The target here is a C-type lectin from the worm *Caenorhabditis elegans*, though the sequence shown may be only one domain of the protein. The binder is a minibinder of 63 residues, folded as three helices joined by loops. The poses and the rankings below all come from computation; nothing was measured in a laboratory, so whether any of these designs really binds is unknown.

Target sequence: MYFKMYFSMFMTLCLFGHVEAKCLANTPPQETTSSSAGGCMETYTPECGNLTSLFDYEFLTLLTSEQDGCTVFSCPRGLRPLVHASFENTELPKPTDIIQDTFIIVARYSWGQVEDMLSQFGIECDGDKWKVTKYLLGIHYATPDKEFRNLGRDGSYDGMKTEVMQMTCSTAHLPGD
Starting binder: MTIEELREAVEKAKKRKENKIEALENLIAQAKSMLKDYGEEAAEELDEIIEELEKAWKEEKKK

Predicted structure:
């Protein structure tokens, strides 16, 4: 029942989807590094490729807007940015009370203010992979009892790098909200 | 979308289907979190959803 309803809603929204980041379309040279401090967030580098290839096209409900000449990606009201990640590809320590190899990293819900989803995660190209470097709400993972646990809300993970496997906007209801 | 981007999206979709057990575990965990926060008027429906998900999880684990 809920699965069918969620699937149908996401499929419809993905068909009307999203736009390319404006800064990538208009940037003449490919020499800039990813930085949030003084220019538009880059979504393409030769090393890491196109960040948009990591968006979940089947369930993506992405909004675009322009702030200071830059395209900003955000979630619709009532949804939150969410990154799927794996402990196989992270600097974070793997908890011992986890049932999976994967975990999620979320940002704040969009409740009436457009917040740049990429800056909330501190997305950067590191080596040949797009990485999360900020954990504003920590991480969530499933325990053997199939309950979510939240770690790292105190900022203890900030600066550690986690490979982005997939990025989306979600209705996820998680502890600590 | 480029053909390469499409191929990557297909591989992600395949991986999601292959990790059906993990998807069920995450849905159970979310429903339990909702049960704690949404109050008694939602509790019966959430308990039914959790029970349905637990059955599906057990069946998938048997495969």
């Amino acid at each position: 029942m809920y699965f069918k309803m969620y699937f149908s809603m996401f499929m419809t929204l993905c068909l009307f989807g999203h736009v390319e980041a404006k800064c990538l379309a208009n940037t003449p040279p490919q020499e800039t590094t990813s930085s949030s401090a003084g220019g538009c967030m880059e979504t393409y580098t030769p090393e890491c490729g196109n960040l948009t290839s990591l968006f979940d096209y089947e369930f993506l409900t992405l909004l675009t807007s322009e702030q200071d000449g830059c395209t900003v990606f955000s979630c619709p009201r009532g949804l939150r940015p969410l990154v799927h990640a794996s402990f196989e590809n992270t600097e974070l320590p793997k908890p011992t009370d986890i049932i999976q190899d994967t975990f999620i990293i979320v940002a704040r819900y969009s409740w009436g203010q457009v917040e740049d989803m990429l800056s909330q995660f501190g997305i950067e190209c590191d080596g040949d992979k797009w990485k999360v470097t900020k954990y504003l709400l920590g991480i969530h993972y499933a325990t053997p009892d199939k309950e979510f646990r939240n770690l790292g809300r105190d900022g203890s993970y900030d600066g550690m790098k986690t490979e982005v496997m997939q990025m989306t906007c979600s209705t996820a209801h998680l502890p600590g909200d | 979308m480029t053909i390469e981007e499409l191929r990557e999206a297909v591989e992600k979709a395949k991986k999601r289907k292959e990790n059906k057990i993990e998807a069920l575990e995450n849905l159970i965990a979310q429903a339990k979190s909702m049960l704690k926060d949404y109050g008694e008027e939602a509790a019966e429906e959430l308990d039914e959803i959790i029970e349905e998900l637990e059955k599906a999880w057990k069946e998938e684990k048997k495969k």

In the starting model, the binder's helix 2 did most of the work. Near its beginning, E22, E25 and N26 met the target's Q100, with E25 also reaching I99 and K146. Midway, I28 and A29 lay along the target strand holding K146, E147 and F148, and the side chain of K32 hydrogen-bonded to the backbone of D145. At the far end, Q30, S33, M34 and D37, with Y38 just beyond, gathered around the target's H173. Two other regions helped: R16, in the loop after helix 1, formed a salt bridge with the target's D56, and E54 and W57 on helix 3 both met K146. Helix 1 itself had no steady contact. This was the first baseline, and each step below was compared with the best design so far.

The first step combined E5→K/K32→H/E45→W. Given these edits, the model would expect binding that was greatly diminished, so the baseline stayed. Binder residues E5 and E45 had not been touching the target, whereas K32 held the backbone of D145 through its side chain. The edited binder could not be placed with confidence, so its new contacts are unknown. Loss of the particular bond made by lysine may have contributed, but three edits came together.

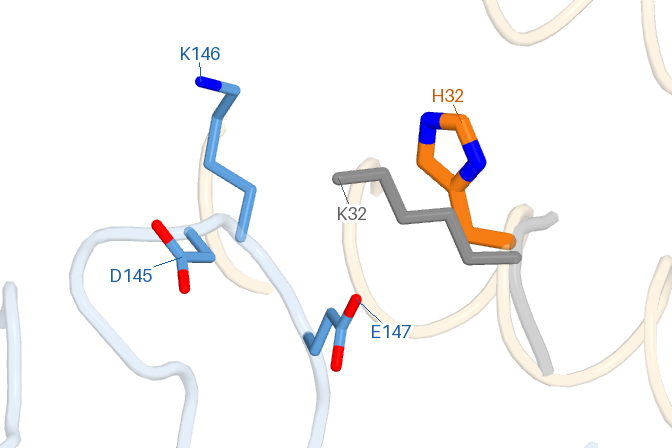
Close-up of K32→H on the earlier design's pose, with the old side chain in gray, the new one in orange and the target's D145, K146 and E147 in blue. Dashes in these pictures mark polar contacts in a single prediction; the description keeps to bonds found in a majority of the models.

Next came A23→L/Q30→T/A56→L. What this set did, basically, was boost predicted binding, and it became the new baseline. The binder shifted in its modelled pose. L23, on helix 2, now touched the target's F16, where alanine had met nothing steadily. T30 kept its contact with H173 but gave up the old glutamine's touch on A172 and its hydrogen bond to the backbone of H173. L56, on helix 3, still met nothing. The added nonpolar surface of L23 beside an aromatic residue is a plausible help, though the edits cannot be separated.

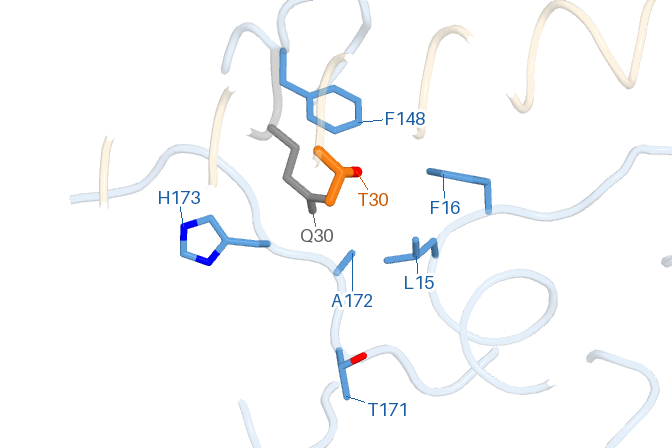
Close-up of Q30→T, with the target's F16, F148, T171, A172 and H173 among the residues drawn.

The following step, E5→L/E8→K, changed two positions on helix 1. With these edits, predicted binding improved, and the pair was carried into the baseline. The pose moved again, and L5 now rested against the target's L79, where the old glutamate had made no steady contact. K8 still touched nothing. Elsewhere, A9 and L23 met F59, and K12 met L60. A nonpolar leucine suits a leucine neighbor better than a charged glutamate does, which may explain part of the gain; the shift in pose makes the rest hard to assign.

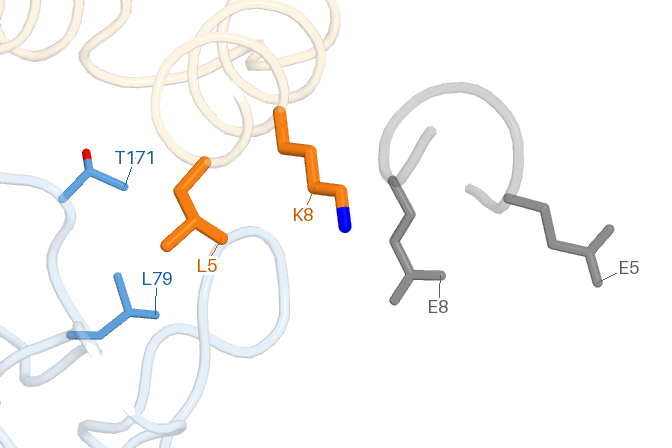
Close-up of E5→L and E8→K, with the old binder laid onto the new pose and the target's L79 and T171 drawn.

Then A13→L/A29→Q/Y38→N were introduced together. Binding affinity following this trio turned out far lower by prediction, and the baseline was kept. A29 had lain against the target's E147 and F148, while A13 and Y38 made only slight contact with F59 and H173. No reliable pose emerged for the variant. Alanine is both small and nonpolar, and glutamine is neither, so A29→Q is a reasonable suspect, but not an isolated one.

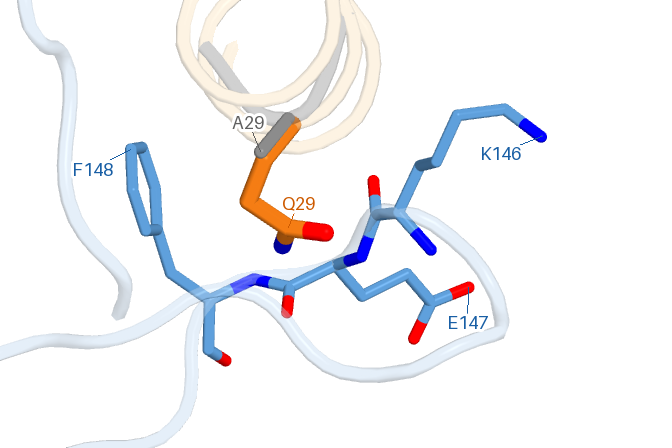
Close-up of A29→Q on the earlier design's pose, with the target's K146, E147 and F148.

N26→S/M34→R altered two contact positions on helix 2. Once they were introduced, the predicted interaction between this binder and the target weakened severely, and the baseline did not change. N26 had hydrogen-bonded to Q100 and touched F148; M34 had rested on H173. The new contacts could not be read with any confidence. Serine is smaller than asparagine, and arginine swaps a nonpolar side chain for a charged one, so either edit might have cost something.

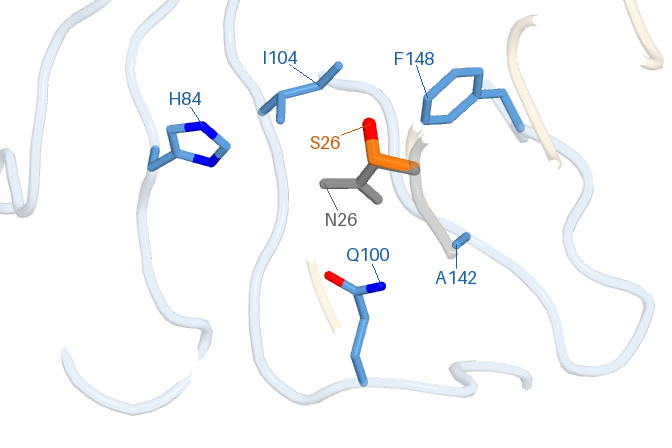
Close-up of N26→S on the earlier design's pose, with the target's H84, Q100, I104, A142 and F148.

The next step was M1→S/S33→H. Given this pair, the model would expect binding that was diminished, so the baseline stood. This time the pose was readable. S1 lost the contact methionine had made with T171. H33 still met H173 and L174 and added P175, but its side chain now hydrogen-bonded to the backbone of L174 instead of H173. L5 left L79 for T171, and K12 gained a hydrogen bond to the backbone of F59. More contacts did not mean a better ranking; histidine's greater bulk may have disturbed a spot that held a small serine.

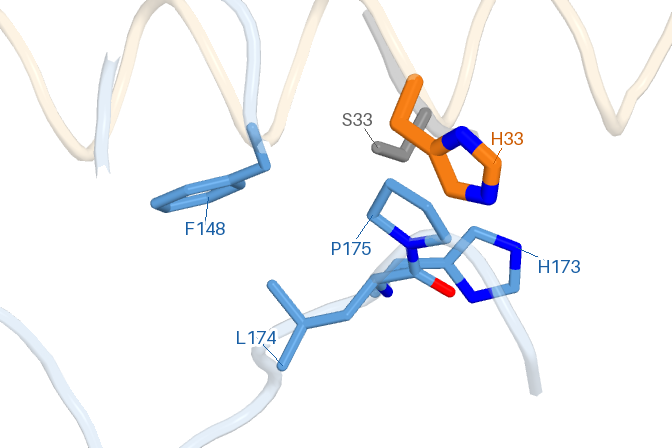
Close-up of S33→H, with the target's F148, H173, L174 and P175.

T30→N/S33→N placed two asparagines on the same stretch of helix 2. What they did, basically, was sharply reduce predicted binding, leaving the baseline in place. T30 had touched A172 and H173, while S33 had met H173 and L174 and hydrogen-bonded to the backbone of H173. The model settled on no trustworthy placement for the variant. Asparagine is more polar than threonine and larger than serine, which may suit this patch poorly, but the two effects cannot be told apart.

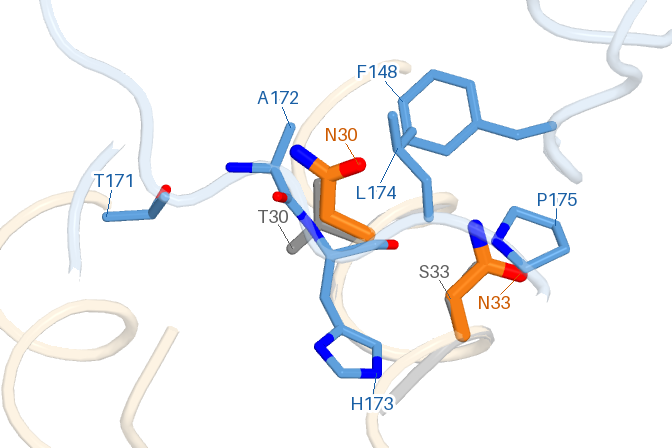
Close-up of T30→N and S33→N on the earlier design's pose, with the target's F148, T171, A172, H173, L174 and P175.

I28→L/D37→S followed, both on helix 2. With these edits, predicted binding weakened greatly, and the baseline remained. I28 had sat against K146, and D37 had both touched H173 and hydrogen-bonded to it. The variant's pose was too uncertain to interpret. Leucine is close to isoleucine in size and polarity, whereas serine lacks aspartate's charge, so D37→S looks the likelier cost, though that is only an inference.

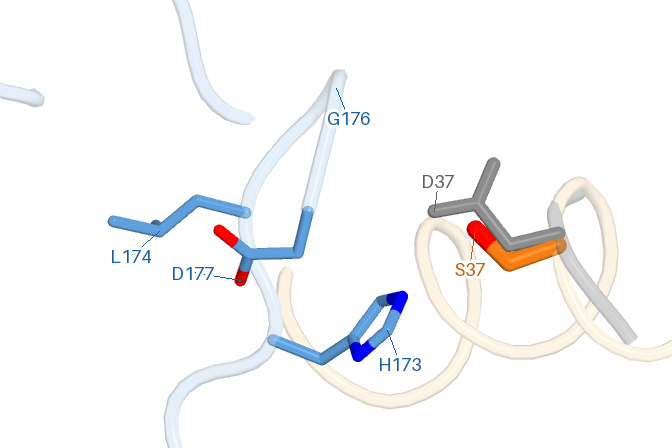
Close-up of D37→S on the earlier design's pose, with the target's H173, L174, G176 and D177.

The step R16→F/L23→M/S33→D touched three contact positions. Binding affinity following these edits turned out much lower in the prediction, and the baseline held. R16 had paired with D56, L23 had met F59, and S33 had served H173 and L174. None of the replacements could be located with confidence. Phenylalanine cannot form a salt bridge with D56, which offers one possible reason among three edits.

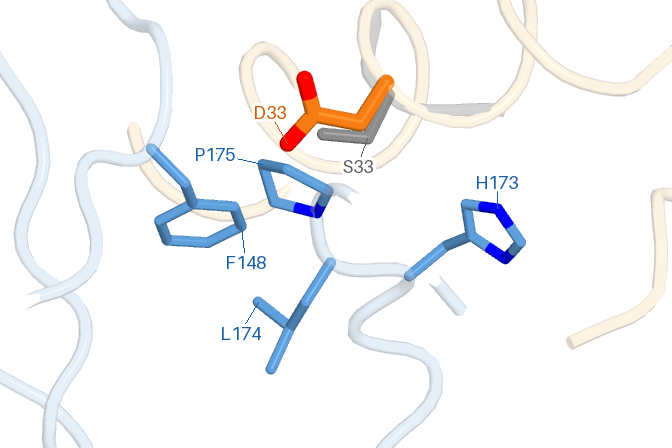
Close-up of S33→D on the earlier design's pose, with the target's F148, H173, L174 and P175.

A29→S/S33→T were both modest changes in size. Once they were introduced, the predicted interaction between this binder and the target weakened drastically, so neither was adopted. A29 had faced E147 and F148; S33 had met H173 and L174 and bonded to the backbone of H173. No dependable pose was found. Serine brings polarity where alanine had none, and threonine is bulkier than serine, so both positions may tolerate little change. The pair does not show which mattered more.

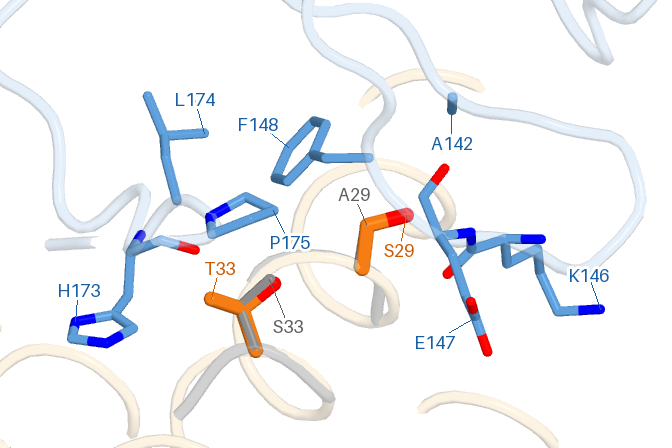
Close-up of A29→S and S33→T on the earlier design's pose, with the target's K146, E147, F148, H173, L174 and P175 among the residues drawn.

Next, L5→Y/A29→D joined an edit on helix 1 to one on helix 2. Given this combination, the model would expect binding that was heavily diminished, and the baseline was retained. L5 had rested on L79, and A29 on E147 and F148. The new arrangement could not be resolved. Aspartate puts a negative charge near the target's negatively charged E147, a likely source of repulsion, although tyrosine's extra bulk at position 5 may also have counted.

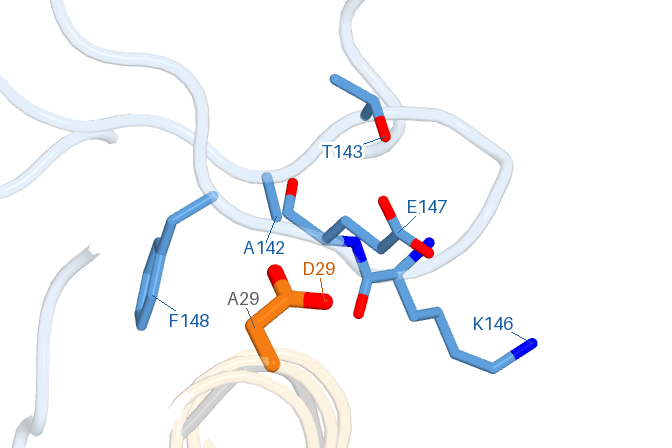
Close-up of A29→D on the earlier design's pose, with the target's A142, T143, K146, E147 and F148.

L5→I/K12→I/L27→M came next. What this set did, basically, was leave predicted binding about as it was, so the baseline was not replaced. I5 kept L79 and added G78 and T171. I12 kept F59 but lost L60, M27 gave up a faint touch on T171, and S33 no longer met L174. Isoleucine is nonpolar like leucine, which may be why position 5 accepted it; small gains and losses could have balanced out.

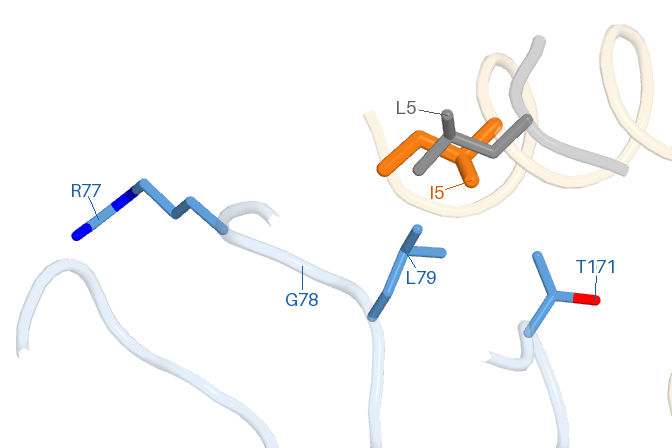
Close-up of L5→I, with the target's R77, G78, L79 and T171.

A29→Y/E54→Y brought in two tyrosines. With them, predicted binding weakened by a wide margin, and the baseline carried on. A29 had lain against E147 and F148, and E54, on helix 3, had formed a salt bridge with K146. The variant had no pose worth reading closely. Tyrosine is far larger than alanine and lacks glutamate's charge, so either edit could have done harm.

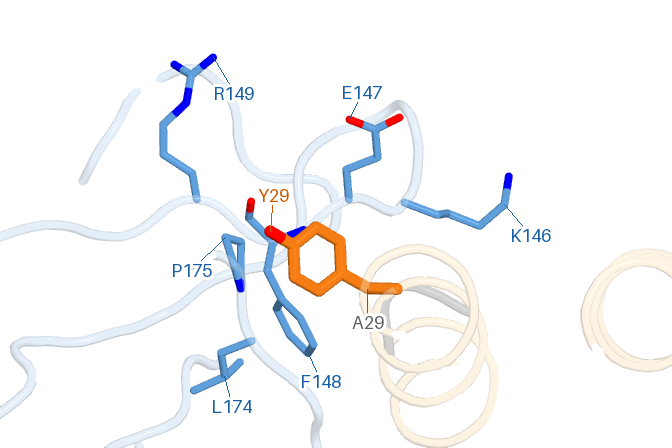
Close-up of A29→Y on the earlier design's pose, with the target's K146, E147, F148, R149, L174 and P175.

The step L6→F/E22→K paired a helix 1 edit with one at the start of helix 2. Binding affinity following it turned out far lower, as predicted by the model, and the baseline stayed. L6 had only brushed T171, while E22 had touched Q100 and hydrogen-bonded to it through its own backbone. The variant's contacts are unknown. Because that bond did not depend on the side chain, the contacts do not clearly explain the result.

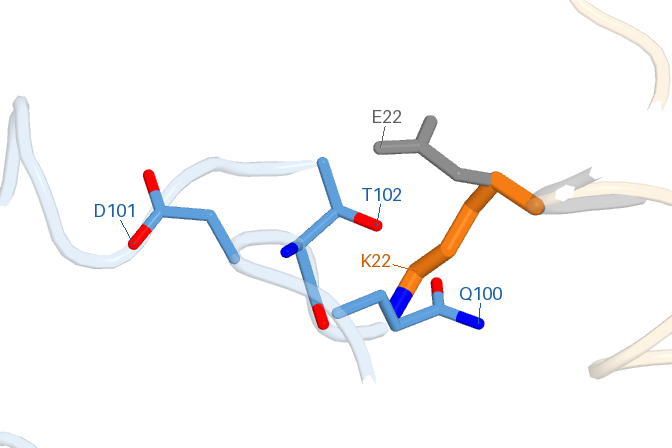
Close-up of E22→K on the earlier design's pose, with the target's Q100, D101 and T102.

R16→A/T30→Q/K32→R included a return to the starting glutamine at position 30. Once these were introduced, the predicted interaction between this binder and the target weakened very markedly, and the baseline was unchanged. R16 had paired with D56, T30 had met A172 and H173, and K32 had bonded to the backbone of D145. No firm pose came out. Alanine cannot replace arginine's charge, a plausible loss; K32→R preserved the charge, so charge alone would not account for any harm there.

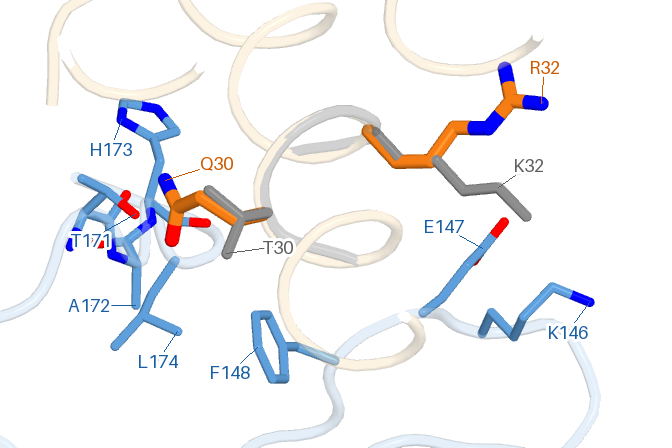
Close-up of T30→Q and K32→R on the earlier design's pose, with the target's K146, E147, A172, H173 and L174 among the residues drawn.

Then M1→I/N26→S/A29→R were combined. Given these three, the model would expect binding that was profoundly diminished, so the baseline was kept. M1 had touched T171, N26 had bonded to Q100 and met F148, and A29 had faced E147 and F148. The resulting pose was not reliable. Arginine's charge might seem suited to E147, but it is far larger than alanine, and that bulk may have outweighed any attraction.

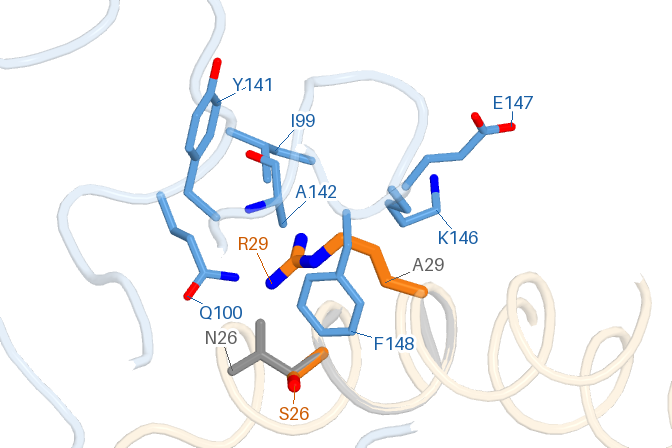
Close-up of N26→S and A29→R on the earlier design's pose, with the target's Q100, A142, K146, E147 and F148 among the residues drawn.

L27→T/Y38→T/W57→Q reduced the nonpolar character of three positions. What they did, basically, was cut predicted binding severely, and the baseline survived. W57, on helix 3, had rested on K146; L27 and Y38 had made only light contact with T171 and H173. The variant could not be placed convincingly. Losing tryptophan's broad aromatic surface is the most visible candidate, but no edit was tested alone.

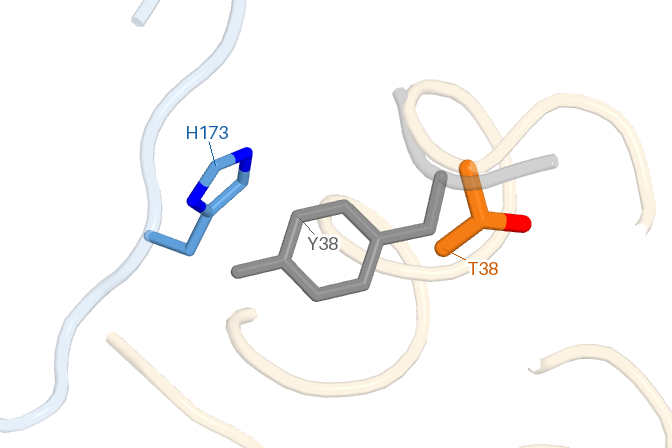
Close-up of Y38→T on the earlier design's pose, with the target's H173.

M1→F/K36→M changed the first residue and one on helix 2. With these edits, predicted binding weakened dramatically, and the baseline stayed put. M1 had touched T171, and K36 had formed a salt bridge with E147. The new pose was not trustworthy. Methionine has no charge to offer E147, so the loss of that pairing is a reasonable inference, with M1→F as a possible second cause.

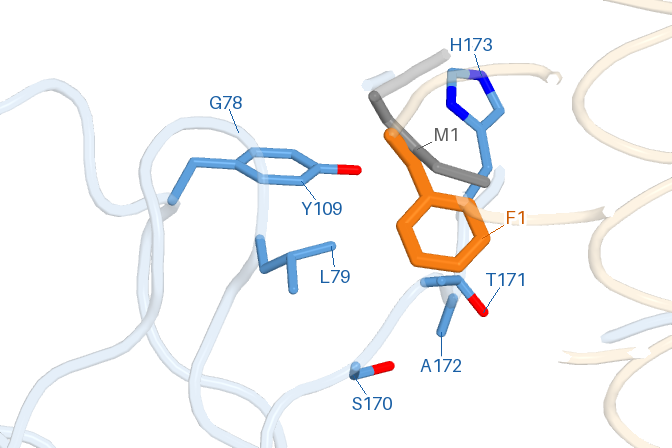
Close-up of M1→F on the earlier design's pose, with the target's G78, L79, Y109, T171 and H173 among the residues drawn.

The step E22→P/A29→V acted on helix 2 at two points. Binding affinity following it turned out far lower by prediction, and the baseline was not displaced. E22 had bonded to Q100 through its backbone, and A29 had met E147 and F148. Again the contacts could not be determined. Proline restricts the backbone that made the bond, while valine, though nonpolar, is larger than alanine; either might have contributed.

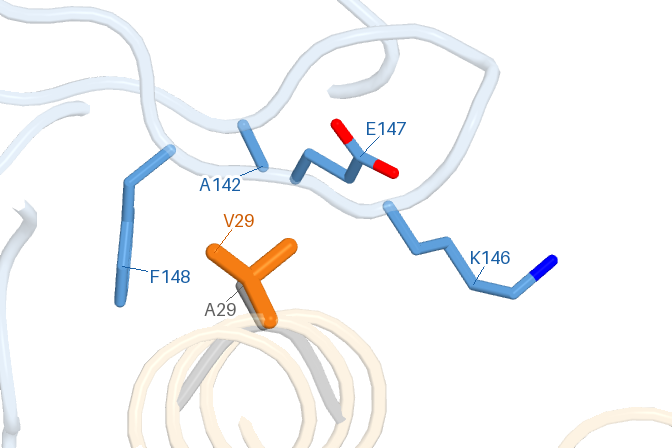
Close-up of A29→V on the earlier design's pose, with the target's A142, K146, E147 and F148.

The overall best was therefore the baseline set by E5→L/E8→K on top of A23→L/Q30→T/A56→L. It ranked far better than the starting design, and its predicted interface was confident.

Final binder: MTIELLRKAVEKAKKRKENKIELLENLIATAKSMLKDYGEEAAEELDEIIEELEKLWKEEKKK

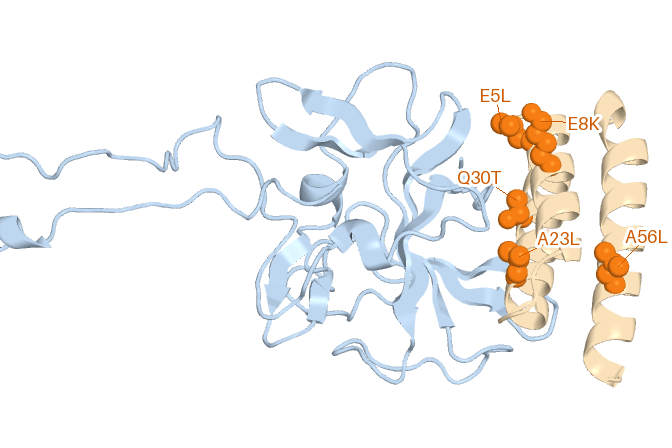
The whole final complex, with the target in pale blue, the binder in pale orange and the side chains that differ from the start as orange spheres.

What does this target want from a binder? The predictions favor helix 2 as the main contact surface. At position 29 they favor alanine, small and nonpolar, against E147 and F148: six replacements, each larger or more polar, all appeared in far weaker sets. Serine at 33 looks similarly valuable beside H173 and L174, since every substitute was bulkier and ranked lower. Threonine at 30 seems preferable to glutamine or asparagine. All of these edits had partners, so the patterns are suggestive, not proven.

Charge appears to matter where it has a partner. The predictions favor keeping R16 for D56, K36 for E147 and E54 for K146, along with D37 for H173. N26 is worth keeping for Q100 and F148, and K32 for the backbone of D145; even arginine at 32 appeared in a much weaker set. E22 met Q100 through its backbone, so proline there is a risk.

Nonpolar side chains fit the edges. Leucine at 5 suits L79, with isoleucine about equal as part of a set, while leucine at 23 lies near F59. Methionine at 1 and 34, isoleucine at 28 and tryptophan at 57 also merit caution before any change. What to avoid, on these predictions, is bulk or added polarity at 29, bulk at 33, the loss of paired charges, and the assumption that more contacts mean stronger binding.